# Fitting a minibinder to peptidyl-tRNA hydrolase

How do you cover a surface where greasy side chains, charges and exposed backbone lie side by side? This mostly helical site on peptidyl-tRNA hydrolase from unclassified Klosneuvirinae poses that problem: burying hydrocarbon pays, but polar groups stripped of water need new partners.

Target sequence: MEKPIVQYLIVNSDLNMGKGKIASQIGHCVNEITERIIISAYESKKPPEYYSTYMKWKMHGSAKIVLKASGEKLQELMKLDHCIPVYDAGKTQIEAGSLTCIGFYPSSEIGVLLKDLKLL

Starting minibinder, 77 residues: GDEAKKYLKALEEKLKEVEKAAKEGDDEKVLKTFSAFQQAYNALLDELADNDDDDAFEEVVEAMEYLDEFFDFLFNQ

The predicted pose of the binder on its target:
């Protein structure tokens, strides 16, 4: 069985966010990732290789897994390619500019680096 | 919540509009419908952020599924 393609999102567990705020940050992250993938494919004469992975992911159910990790761990993970950070605008429960979550482009490879993280 | 369900309905309606516009080859209407979809999507997220609704995760999952389907119509040639 081939490795599944999954979109991973990791929420900053050091922040005291309610369910609605967490859901909002996840939604922002997914929208930003999707926009970047689509825009890059549109602007390129030859779509980037992650676009093919993205399309396979969509064809096979668009699976997402949401994890949690410390802010320090998120800072380390966001150094990896195809990772999008989300920062809070300061409109609600937490300080403006806080790193609330990160998300990755759909991938069959990144999960091994995330295997020790806990589910949200 | 009731307000989140209104936004989800709006997203579904915009999805139907973009499908029609894409089939007609009306690129200007596709872009306008995409802008309206994004506005409704962001309004839903603002609603979720302001309210600690027990259904928040289910609601954002539904919204993200509509987002995913919306992009299918943008690339279906």

All structures here are computed, and each change in binding reflects a model's assessment of the interface, not a measurement. Each round mutates the best binder so far, called the reference.

## Round 1: D53S

Binder Asp53, in the loop between helices 2 and 3, only grazes the target's Lys19. The predicted interaction made by the D53S variant gains strength over the starting design, so it becomes the reference.

Ser53 also just grazes that lysine, leaving the gain unexplained locally. New packing along helix 2 may contribute: binder Asp27 and Val30 meet target Tyr42, and binder Phe34 meets target Glu35.

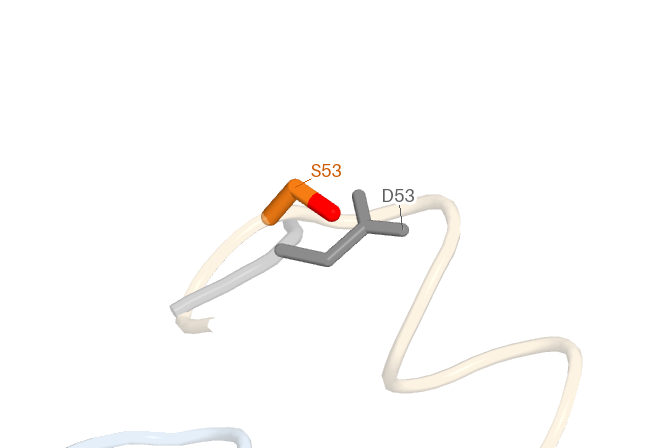
D53S, with the old side chain gray and the new one orange; target residues, otherwise blue, are too distant to draw. Throughout, dashed lines are the polar contacts of just the one model drawn; the discussion ignores those that don't recur across predictions.

## Round 2: V61S

Binder Val61, in helix 3, has no lasting contact with the target. After V61S, the predicted affinity is about the same, and the reference stays. Serine finds no partner either, which probably explains the tolerance.

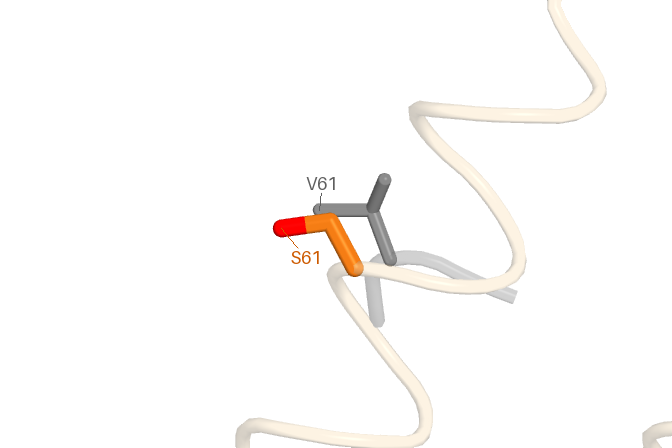
V61S, with no target residue near enough to draw.

## Round 3: T33V, Q38S, D72T, F75G

Binder Thr33 has no steady partner, while Gln38 hydrogen-bonds to target Asn31. Binder Asp72 forms a salt bridge with target Lys58, and binder Phe75 rests on target Ile38, Ala41 and Tyr42. In silico, these mutations should lower affinity sharply.

Ser38 keeps the hydrogen bond, but the salt bridge and aromatic packing disappear. Either loss could be responsible.

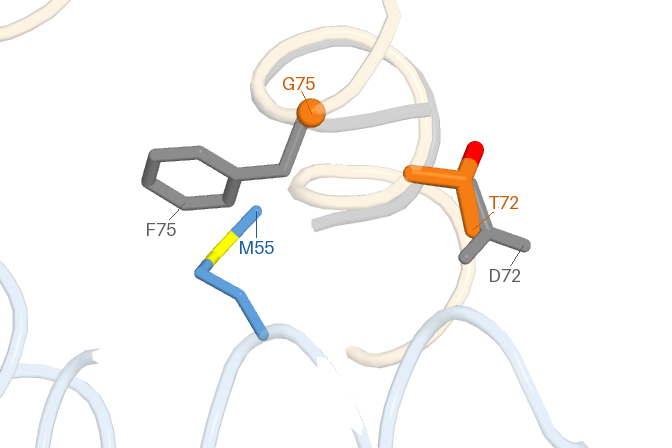
F75G and D72T near target Met55, with the old binder laid onto the new pose.

## Round 4: F75G

This time only binder Phe75 changes, in the tail that covers target Ile38, Ala41 and Tyr42. The modelled interaction loses much of its strength against the reference.

Gly75 makes a backbone hydrogen bond to target Tyr51, apparently a poor substitute for a large ring shielding a hydrophobic patch.

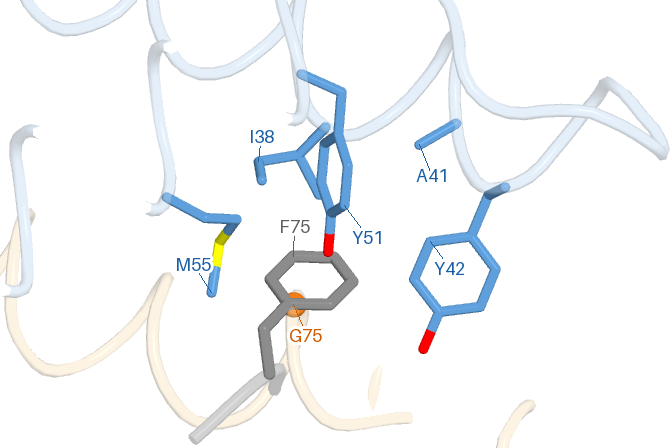
F75G beside target Ile38, Ala41, Tyr42, Tyr51 and Met55.

## Round 5: Y41H, L67S, D68E

Binder Tyr41 hydrogen-bonds to the backbone of target Gly27. On binder helix 3, Leu67 lies against target Val30, Asn31 and Thr34, and Asp68 pairs with target Lys58. After these mutations, the computed affinity is far lower.

His41 bonds to target Asn31 instead, Ser67 scarcely reaches the surface, and Glu68 bridges target Lys58 and Lys64. Lost packing may outweigh the extra salt bridge, though no mutation is isolated.

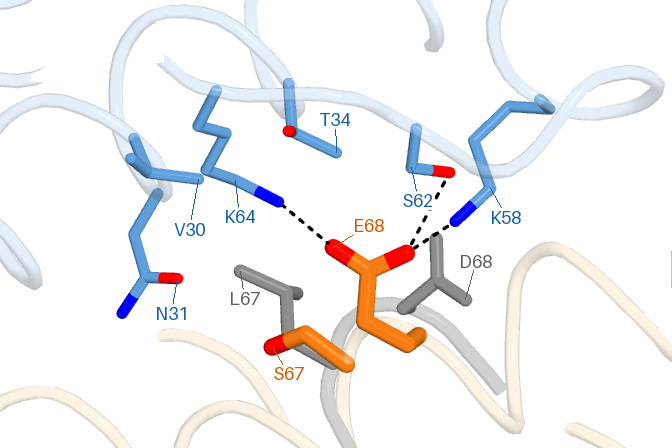
D68E and L67S among target Val30, Asn31, Thr34, Lys58 and Lys64.

## Round 6: F34Y, F71M, F75G

Of these binder rings, Phe34 touches target Glu35 and Ile38, Phe71 nestles among target Ile37, Ile38, Tyr54, Met55 and Lys58, and Phe75 covers the patch around target Tyr42. In silico, the combination should lower affinity.

Tyr34 hydrogen-bonds to target Glu35, Met71 settles on target Thr34 and Ile38, and Gly75 again abandons its patch. The drop is smaller than with F75G alone, suggesting that the other two mutations together compensate in part.

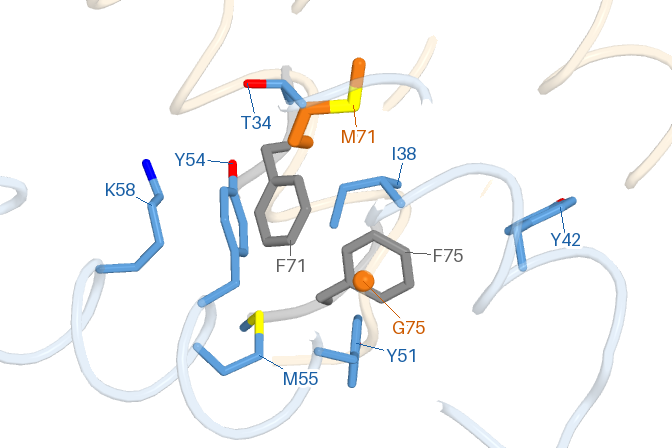
F71M and F75G near target Thr34, Ile38, Tyr42, Tyr51 and Tyr54.

## Round 7: D72T

Binder Asp72, late in helix 3, pairs with target Lys58. The predicted interaction made by the D72T variant is far weaker than that of the reference.

Neutral threonine hardly touches the lysine, and other contacts are unchanged, making the lost salt bridge the likely cause.

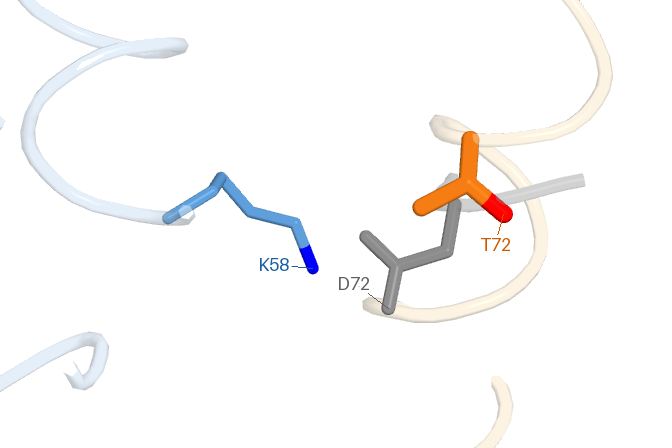
D72T beside target Lys58.

## Round 8: M64L

Binder Met64 reaches from helix 3 to target Ile26, Gly27 and Val30. After M64L, the expected affinity is much lower.

Leu64 retains only the valine contact, and binder Phe75 slips off target Ala41 and Tyr42. Leucine is hydrophobic too, so the problem is probably shape: it is branched and lacks methionine's flexible reach.

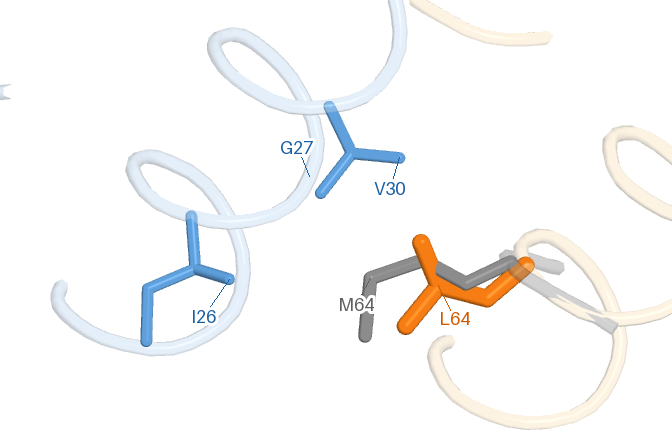
M64L against target Ile26, Gly27 and Val30.

## Round 9: F34A, N42D, F71Y, D72E

Binder Phe34 and Phe71 both touch target Ile38, among other residues. Binder Asn42 hydrogen-bonds to target His28, and binder Asp72 pairs with target Lys58. In silico, this set should reduce affinity.

The binder shifts, with Tyr71 bonding to target Asn31. Ala34 loses contact, while Asp42 and Glu72 only brush the old partners. Keeping a charge does not guarantee keeping a salt bridge, though the blame here cannot be divided.

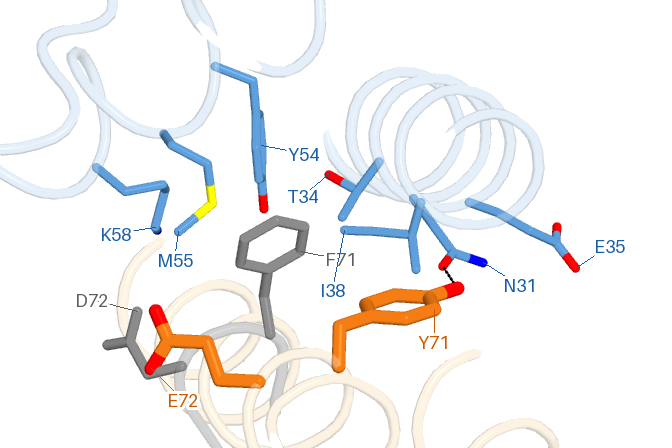
F71Y and D72E near target Asn31, Thr34, Glu35, Ile38 and Lys58.

## Round 10: L31I, L67I, D68W, F75S

Binder Leu31 and Phe75 both touch target Tyr42, binder Leu67 sits by target Val30, and binder Asp68 holds target Lys58. The variant's modelled interaction loses a great deal of strength against the reference.

No reliable binding arrangement emerges, so contacts cannot explain the result. Losing the Phe75 ring is one plausible contributor.

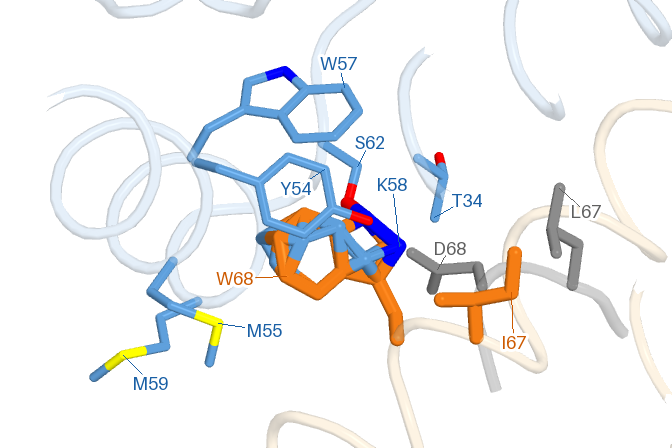
D68W and L67I with target Thr34, Tyr54, Trp57 and Lys58.

## Round 11: D27I, D50N, N51T, F57Y

Binder Asp27, Asp50 and Asn51 touch target Tyr42, Thr92 and, faintly, Gly20, respectively. Binder Phe57 lies on target Lys19 and Ala23. After these mutations, the predicted affinity is far lower.

Thr51 gains a backbone hydrogen bond with target Gly20, but Ile27 and Asn50 disengage and Tyr57 only skims target Ala23. These scattered losses may add up.

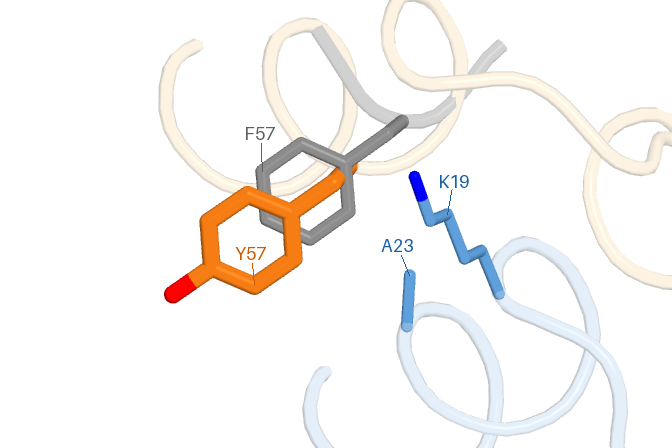
F57Y beside target Lys19 and Ala23.

## Round 12: F34Y, Y41F, V60L

Binder Phe34 rests on target Glu35 and Ile38, binder Tyr41 bonds to target Gly27, and binder Val60 touches target Ala23. In silico, the trio should raise affinity, and it joins D53S in the reference.

Tyr34 hydrogen-bonds to the glutamate, Phe41 touches only target Asn31, and Leu60 extends to target Ile26. Giving a carboxylate a hydroxyl partner plausibly helps, but so might the added packing.

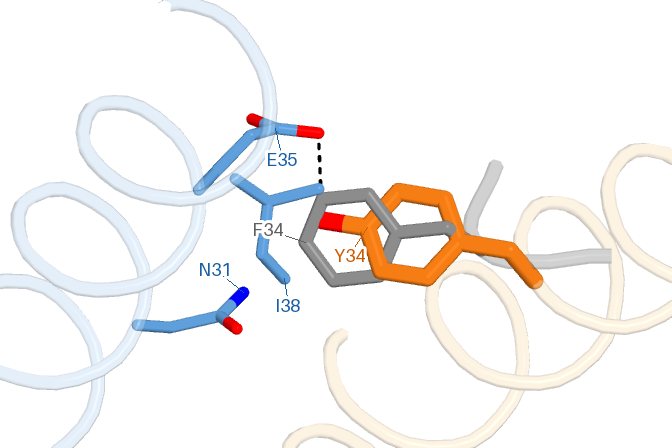
F34Y with target Asn31, Glu35 and Ile38.

## Round 13: F41Y, L60V, D68L, F71M

Binder Phe41, on target Asn31, and binder Leu60, on target Ala23 and Ile26, revert to their starting residues. Binder Asp68 pairs with target Lys58, and binder Phe71 sits among target Ile38, Tyr54 and their neighbors. The variant's predicted interaction gains strength over the reference, which it replaces.

Tyr41 recovers its bond to target Gly27. Leu68 trades the salt bridge for packing against target Tyr54 and Trp57, keeping its backbone bond to the lysine, while Met71 lies on target Thr34 and Ile38. Leucine may suit those aromatic neighbors better than aspartate, but the credit belongs to the whole set.

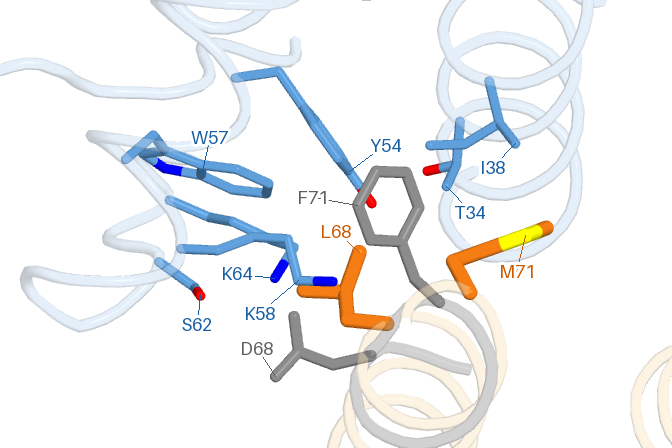
F71M and D68L among target Thr34, Ile38, Tyr54, Trp57 and Lys58.

## Round 14: N51D, E69D, F75G

Binder Asn51 grazes target Gly20, binder Glu69 has no steady partner, and binder Phe75 now covers target Ile38, Ile39 and Tyr42. After these mutations, the computed affinity is much lower.

Asp51 makes a backbone bond with target Gly20, and Asp69 pairs with target Lys58. These additions seem unable to offset the missing ring at position 75.

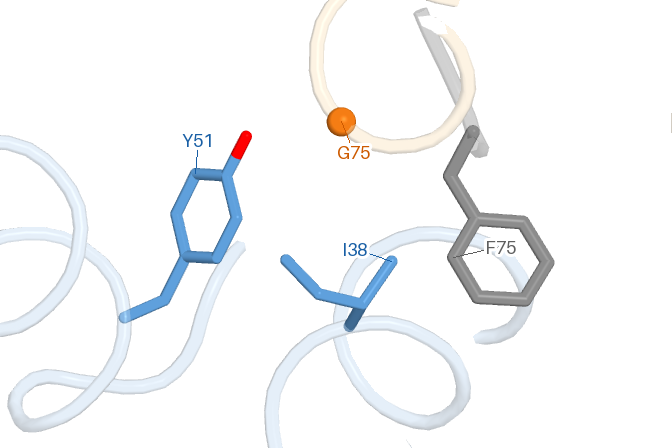
F75G near target Ile38 and Tyr51, with the old binder laid onto the new pose.

## Round 15: Y34N, L45T, M64V, F75I

On binder helix 2, Tyr34 bonds to target Glu35, and Leu45 covers target Ser24, Gly27 and His28. Binder Met64 and Phe75 occupy the patches around target Val30 and Tyr42. In silico, these mutations should lower affinity greatly.

The model cannot place this binder with confidence. Shrinking four interface side chains may simply remove too much packing.

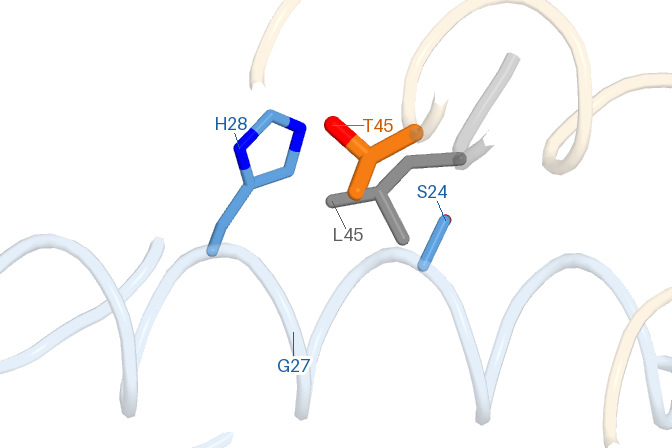
L45T beside target Ser24, Gly27 and His28.

## Round 16: Y34H, A49H, S53P, F75I

Binder Tyr34 bonds to target Glu35, binder Ala49 touches target Lys21, binder Ser53 brushes target Lys19, and binder Phe75 covers its hydrophobic patch. The variant's predicted interaction is far weaker than that of the reference.

Its placement is again uncertain, leaving the cause open. Proline could strain the loop, and isoleucine may cover less surface than the ring.

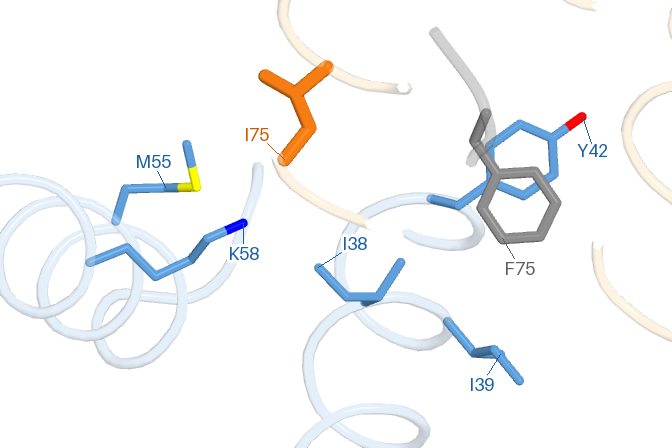
F75I near target Ile38, Ile39 and Tyr42, with the variant laid onto the earlier design's pose.

## What this target wants

The best design comes from round 13. It carries F34Y, D53S, D68L and F71M, has a confidently modelled interface, and is predicted to bind far better than the start.

Final sequence: GDEAKKYLKALEEKLKEVEKAAKEGDDEKVLKTYSAFQQAYNALLDELADNDSDDAFEEVVEAMEYLLEFMDFLFNQ

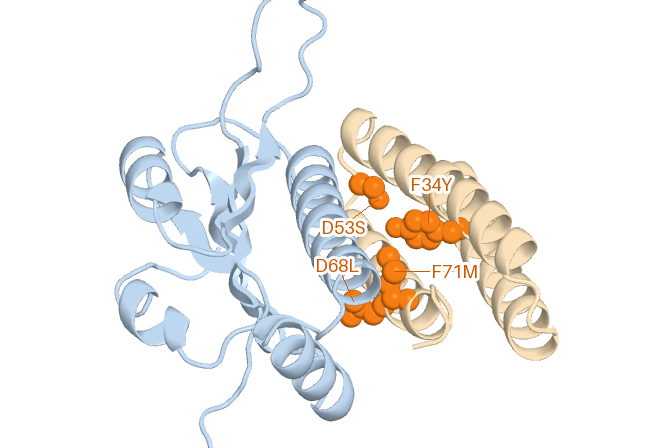
The final complex, with the target pale blue, the binder pale orange and side chains that differ from the start as orange spheres.

The predictions favor a hydrophobic stripe along binder helix 3, made of Phe57, Val60, Met64, Leu67, Leu68 and Met71, with Leu45 alongside and Phe75 beyond its end. Single mutations make the clearest case for a long, flexible side chain at 64, an aspartate at 72 facing target Lys58, and a bulky hydrophobic group at 75. They also favor serine over aspartate at 53, for unclear reasons.

Around that stripe, the favored design matches polar groups, though these contacts are not tested individually. Binder Tyr34, Gln38 and Tyr41 hydrogen-bond to target Glu35, Asn31 and the Gly27 backbone, while binder Asp52 and Asp54 hold the region around target Lys19.

The predictions argue against leucine at 64, against giving up the salt bridge at 72, and against stripping away the ring at 75, even when new polar contacts appear in exchange.